# Mutational analysis of a minibinder against 3-dehydroquinate dehydratase

The target is 3-dehydroquinate dehydratase.

Target sequence: MKKYIYIINGPNLNFIGKREIKIYGNKSFNCFYKKLKNKYKKNIKLKYFQTNSESKIINKLYKLNKKNIYGILLNAAAYSHTSLSILDCIKSIKIPVIEIHISNIYKREKIRNISLISKNCKGIIVGFGLLSYDIALYYFCNK

Starting binder sequence: DDYFPSIVPLSEERAIIFSHPKKDKKLMERSKEAVVEAQRIRGSSEKEQEKLAEKLKKLGFKVILISEEELERIIQ

This is the structural model for those sequences.
Amino acid sequence: MKKYIYIINGPNLNFIGKREIKIYGNKSFNCFYKKLKNKYKKNIKLKYFQTNSESKIINKLYKLNKKNIYGILLNAAAYSHTSLSILDCIKSIKIPVIEIHISNIYKREKIRNISLISKNCKGIIVGFGLLSYDIALYYFCNK
Amino acid sequence: DDYFPSIVPLSEERAIIFSHPKKDKKLMERSKEAVVEAQRIRGSSEKEQEKLAEKLKKLGFKVILISEEELERIIQ
Repeated sequence: MKKYIYIINGPNLNFIGKREIKIYGNKSFNCFYKKLKNKYKKNIKLKYFQTNSESKIINKLYKLNKKNIYGILLNAAAYSHTSLSILDCIKSIKIPVIEIHISNIYKREKIRNISLISKNCKGIIVGFGLLSYDIALYYFCNK
Repeated sequence: DDYFPSIVPLSEERAIIFSHPKKDKKLMERSKEAVVEAQRIRGSSEKEQEKLAEKLKKLGFKVILISEEELERIIQ
């Protein structure tokens, strides 16, 4: 049986990480997603959902929790730093969530340096650009 | 035991992987600062990177320094 994994991307994730990802520089995430889907097709069914809305992320997480979903890769963008609602939602679902940030989240402003939602996630990957998703999928598929 | 991994690049060539028991609430909070520290020293000398790794080990984290090339090989 193939395992379902969802990538959920939050606001403004049309541009790819600024460093190290030469192949995926200005390309849309959808092109990269198709490559990941093909790379892991023997192991998983990869699905993708993107929204700019906090409430739609929450609703999607709850809808997925009703299904037999093996894992979620969540890049909540700015909501990682602000959303107690997403934090609480992750706590309440059975599906493991890996938190992803594609760029360096360190800035002089302290509120942007620390993820609020990571406490209830399975782990965090920060700053590898698009490779961050690949690392997370490898983690889920290595069992 | 259920562990929480954090994975952060230290340079174009190296990454740090550190983890703690998920039940350890002190290390969970400390890990948030450790992610910031790792990002802050990005591009520093190998000695500074190893110093961070040793600091985190003494705090109770399990820590691995890995080249980015090795990481990419593993996930291929």

All structures and effects described here are predictions from a structural model, plausible but untested by experiment.

## 1. I7M and Q39L

With the starting design as the template, I7M and Q39L together reduce predicted binding. In the template's first strand, Ile7 forms backbone hydrogen bonds with target Ile124 and Val126 and rests against Ile125 and Phe128. In its first helix, Gln39 hydrogen-bonds to the backbone of target Ile105. Leucine cannot supply that bond, but the mutant is not placed reliably on the target, and either mutation could be responsible.

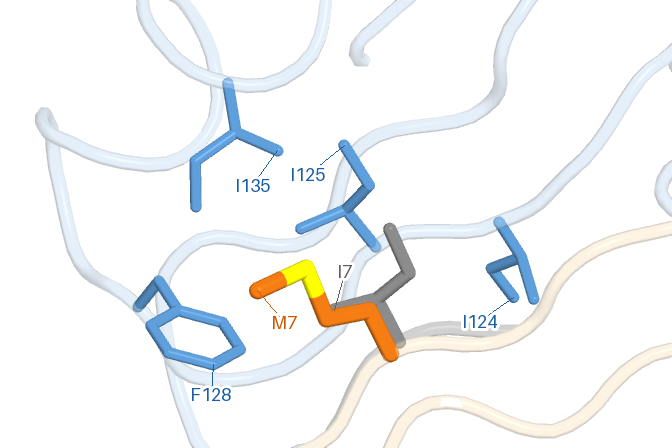
I7M, with the old side chain in gray, the new one in orange, and target Ile124, Ile125, Phe128 and Ile135 in blue. Here and below, any dashes link polar atoms that lie close in one sampled model; only those that persist from model to model count as bonds in the text.

## 2. Q39K

The Q39K mutant is a far poorer predicted binder. Besides its hydrogen bond, binder Gln39 fits against target Asn104, Tyr106 and Val126. The mutant's binding mode is uncertain, but this partly hydrophobic site probably suits a neutral amide better than a charged amine.

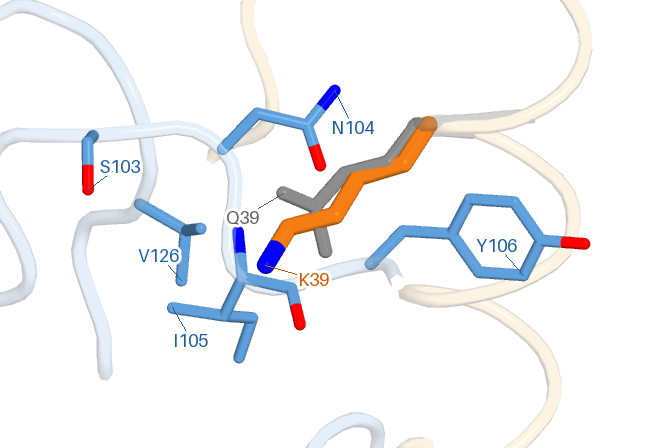
Q39K, laid onto the template's pose, with target Asn104, Ile105, Tyr106 and Val126.

## 3. S6L

The predicted effect of S6L is strongly negative. Ser6, in the binder's first strand, only grazes target Ile124, and the mutant yields no dependable complex, so the contacts do not explain the loss. A bulkier side chain may crowd the paired strands.

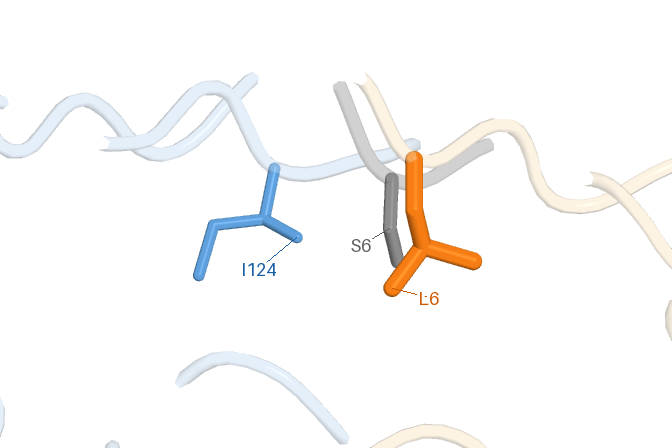
S6L beside target Ile124.

## 4. R42I and Q76M

Combining R42I with Q76M is expected to give a weaker binder. Arg42, in a binder loop, hydrogen-bonds to the backbone of target Gly127, while the binder's terminal Gln76 scarcely reaches target Lys39. Both polar side chains become hydrophobic, but without a credible model of the complex the cause remains unresolved.

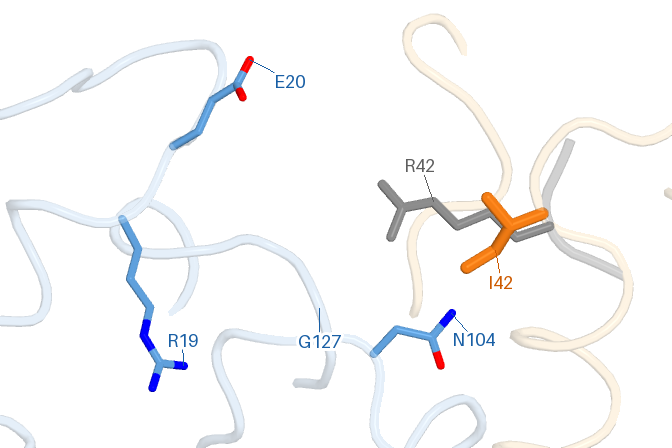
R42I with target Arg19, Glu20, Asn104 and Gly127.

## 5. F4W and V35M

Predicted binding is reduced by F4W with V35M. Phe4, in the binder's first strand, nestles against target Ser118 and the stretch from Cys121 to Ile124, and Val35, in its first helix, touches target Val126. Either larger replacement might overfill its site, although the mutant's placement is too uncertain to tell.

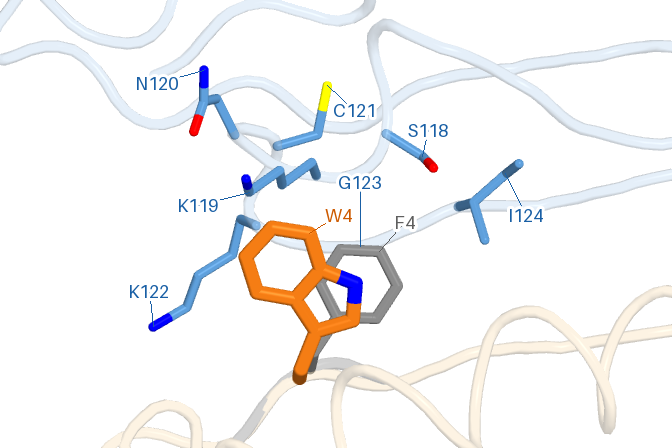
F4W with the target segment from Ser118 to Ile124.

## 6. F4V

F4V greatly reduces predicted binding. No well-defined complex emerges, but the short, branched valine probably cannot cover the surface between target Ser118 and Ile124 as the phenyl ring does.

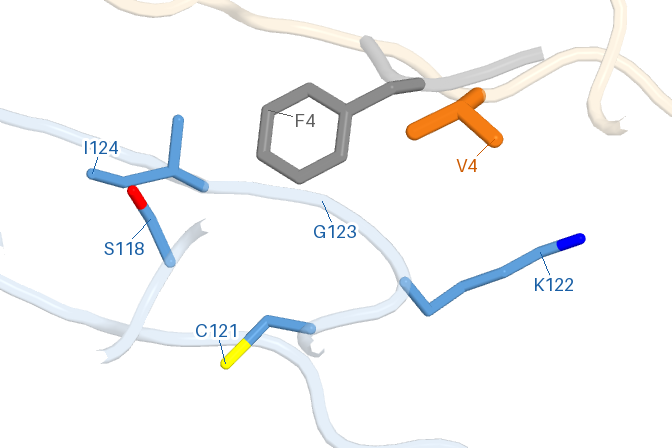
F4V with target Ser118, Cys121, Lys122, Gly123 and Ile124.

## 7. P9A

P9A gives a far better predicted binder. Ala9, in the binder's first strand, retains proline's contacts with target Gly127 and Phe128 and adds a backbone hydrogen bond to Val126. Proline has no amide hydrogen to donate, so alanine probably helps by extending the strand pairing. Binder Pro5, Val8 and Glu68 also gain contacts with target Tyr139, Val126 and Leu131, respectively. This mutant becomes the template.

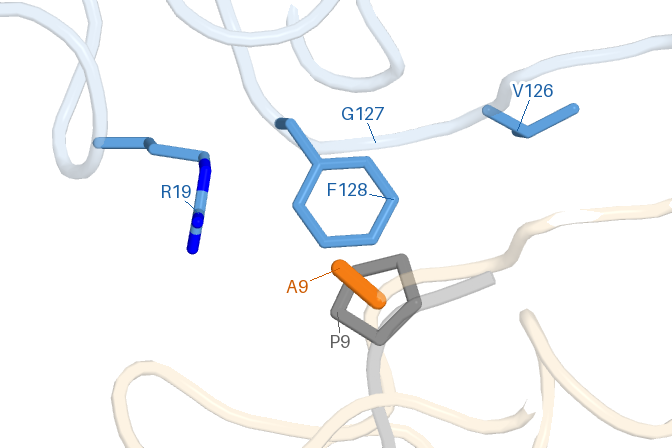
P9A with target Arg19, Val126, Gly127 and Phe128.

## 8. V36F

With V36F, predicted binding is essentially unchanged. Val36, in the binder's first helix, touches target Asn113, and phenylalanine reaches Tyr106 as well. The added aromatic contact appears to contribute little, and the template keeps valine.

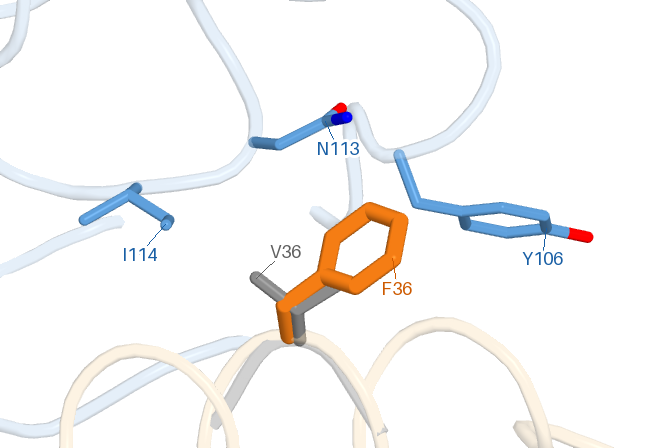
V36F with target Tyr106, Asn113 and Ile114.

## 9. P5I

P5I improves predicted binding. In the binder's first strand, Ile5 loses proline's packing against target Gly123 and Tyr139, but keeps the backbone hydrogen bond to Ile124 and adds another to Lys122. Again, freeing a backbone amide seems to lengthen the pairing. Nearby, binder Asp2 gains a salt bridge with target Lys122, while binder Lys22 trades a repulsive approach to that lysine for a hydrogen bond to the backbone of target Cys121. The mutation is carried forward.

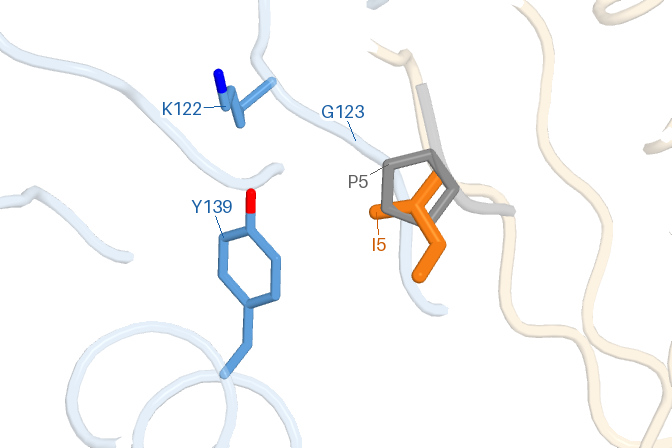
P5I with target Lys122, Gly123 and Tyr139.

## 10. K32E and A34G

The predicted effect of K32E with A34G, both in the binder's first helix, is neutral. Lys32 leans on target Ile114, whereas glutamate only brushes Ile114, Ser115, Ser118 and Lys119. Binder position 34 makes no lasting target contact with either residue. Both positions appear peripheral, and neither mutation is retained.

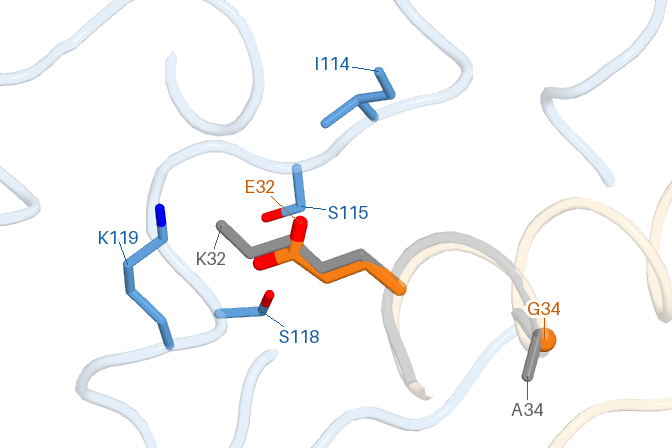
K32E and A34G with target Ile114, Ser115, Ser118 and Lys119.

## 11. I7V and I75D

The mutant carrying I7V and I75D is a poorer predicted binder. Binder Val7 preserves isoleucine's backbone bonds and packing partners. In the binder's third helix, however, Ile75 lies against target Leu131, Asp134, Ile135 and Tyr138, whereas Asp75 packs only against Leu131 and brings a like charge near Asp134. Binder Glu68, Leu71 and Glu72 also lose contacts with this target helix, although binder Ile74 gains contact with target Ile135 and Lys39. I75D is thus the likelier cause, though it is not tested alone.

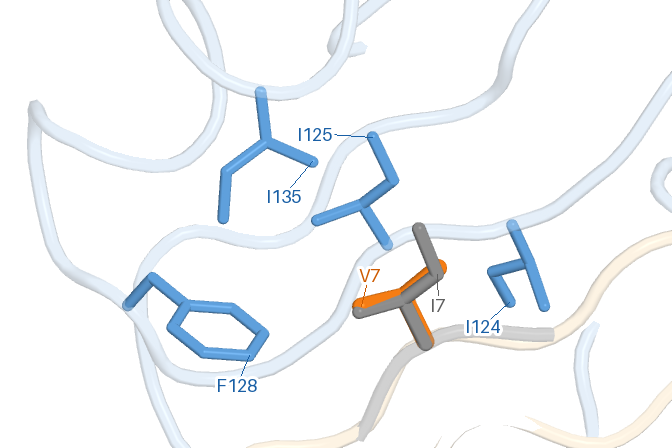
I7V with target Ile124, Ile125, Phe128 and Ile135.

## 12. K32L and R42Y

Together, K32L and R42Y are expected to make a stronger binder. Binder Leu32 gives up target Ile114 and merely skims Ser118 and Lys119. Binder Tyr42 loses arginine's hydrogen bond to target Gly127 and its packing against Asn104, making only glancing contact with Arg19 and Asn104. Although binder Val35 now meets target Ile124, the contacts do not readily explain the gain, and neither mutation can be credited separately. Both enter the template.

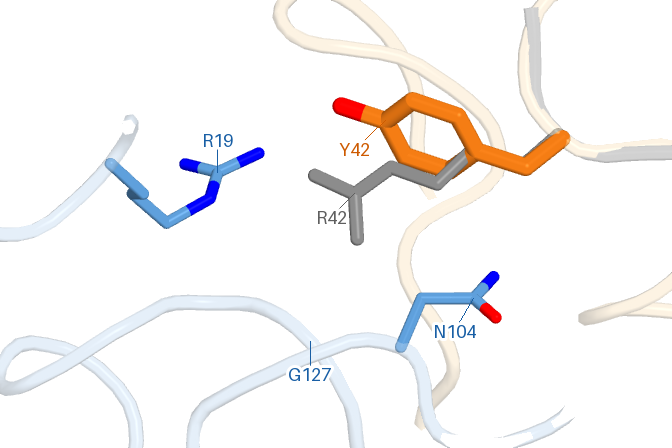
R42Y with target Arg19, Asn104 and Gly127.

## 13. F4L

F4L has a negative predicted effect. Of the target surface that binder Phe4 covers, leucine retains only Lys122, and a new contact between binder Leu32 and target Lys119 evidently does not compensate. The site seems to need the ring's breadth as well as its hydrophobicity.

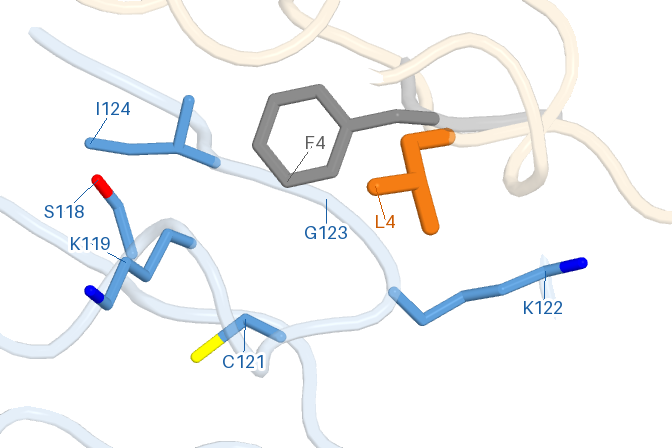
F4L with target Ser118, Lys119 and Cys121 to Ile124.

## 14. M28D

M28D leaves predicted binding about the same. Met28, in the binder's first helix, rests on target Lys119, while aspartate makes no persistent contact despite its complementary charge. The methionine contact therefore looks dispensable, and the template stays as it is.

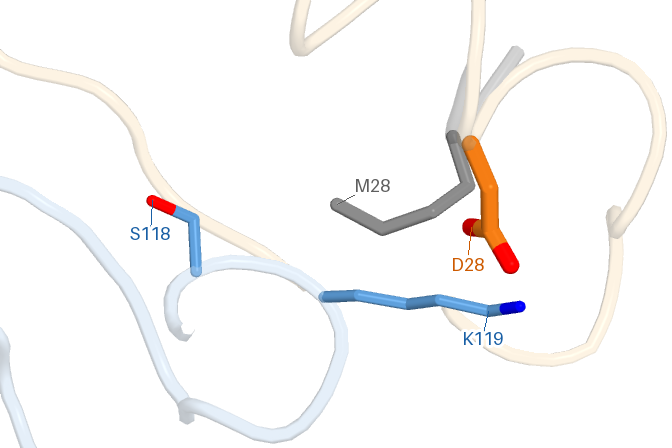
M28D with target Ser118 and Lys119.

## 15. A9W and Q39Y

Predicted binding is sharply reduced by A9W with Q39Y. In the template, Ala9 sits against target Gly127 and Phe128, and Gln39 forms hydrogen bonds with target Asn104 and Ile105. A large ring at either position could obstruct the close approach of the chains, but the model cannot settle on an arrangement for this mutant.

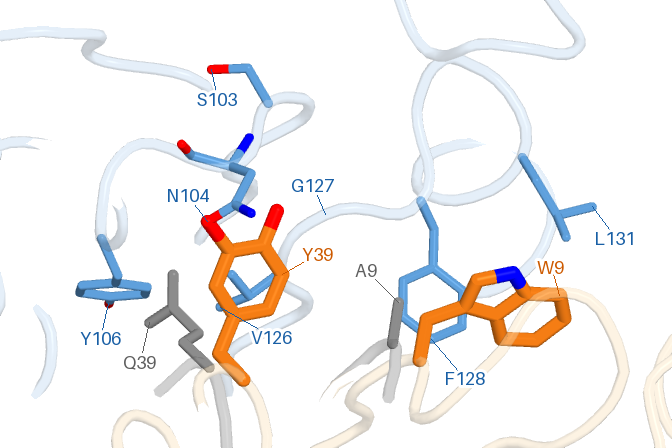
Q39Y and A9W with target Asn104, Tyr106, Val126, Gly127 and Phe128.

## 16. I7E and I75V

I7E with I75V yields a much poorer predicted binder. No trustworthy complex is obtained. Glutamate would put a charge where binder Ile7 meets the hydrophobic target residues Ile125 and Phe128, which is probably the greater penalty, although the shorter Val75 may also lose packing.

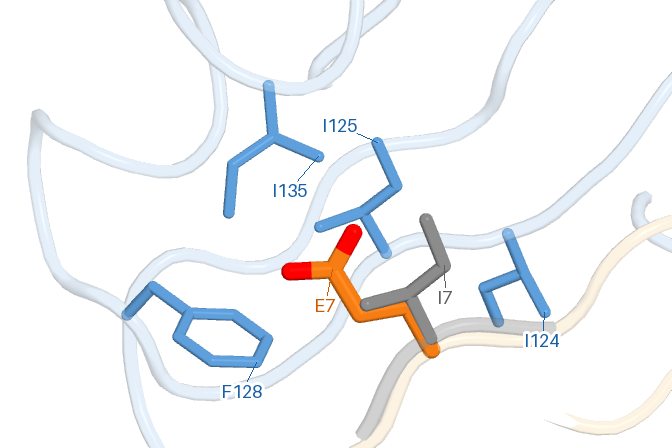
I7E, laid onto the template's pose, with target Ile124, Ile125, Phe128 and Ile135.

## The best design and the preferences of the target

The best design is mutant 12, which carries P5I, P9A, K32L and R42Y. It is a far better predicted binder than the starting design, and its interface is modelled with confidence.

Final sequence: DDYFISIVALSEERAIIFSHPKKDKKLMERSLEAVVEAQRIYGSSEKEQEKLAEKLKKLGFKVILISEEELERIIQ

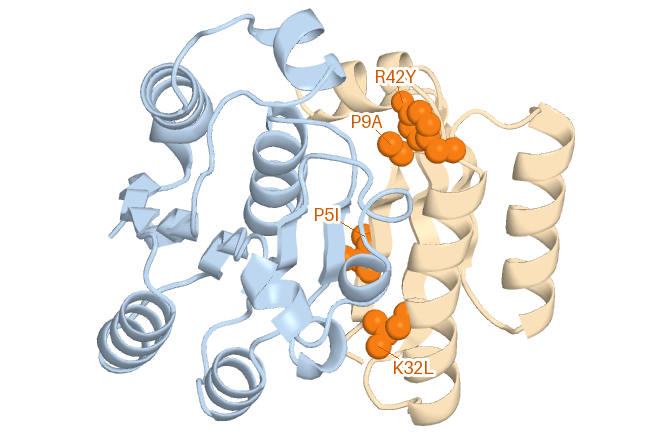
The final complex, with the target in pale blue, the binder in pale orange and the side chains that differ from the start as orange spheres.

The predictions favor a binder strand whose backbone pairs with target Lys122, Ile124 and Val126 through positions 5, 7 and 9. Along it they favor phenylalanine at 4, isoleucine at 5, a branched hydrophobic residue at 7 against target Ile125 and Phe128, and a small alanine at 9. The binder's helices support this strand, with the neutral amide of Gln39 bonding to the backbone of target Ile105, and hydrophobic Leu71, Ile74 and Ile75 covering the target patch around Leu131, Ile135 and Tyr138. Binder positions 28, 32, 34 and 36 appear tolerant, and position 42 need not be arginine.

The predictions disfavor proline at binder positions 5 and 9, smaller aliphatic residues at 4, leucine at 6 and lysine at 39. Less certainly, because the evidence comes from double mutants, they also disfavor acidic residues at 7 and 75 and large aromatic residues at 9 and 39.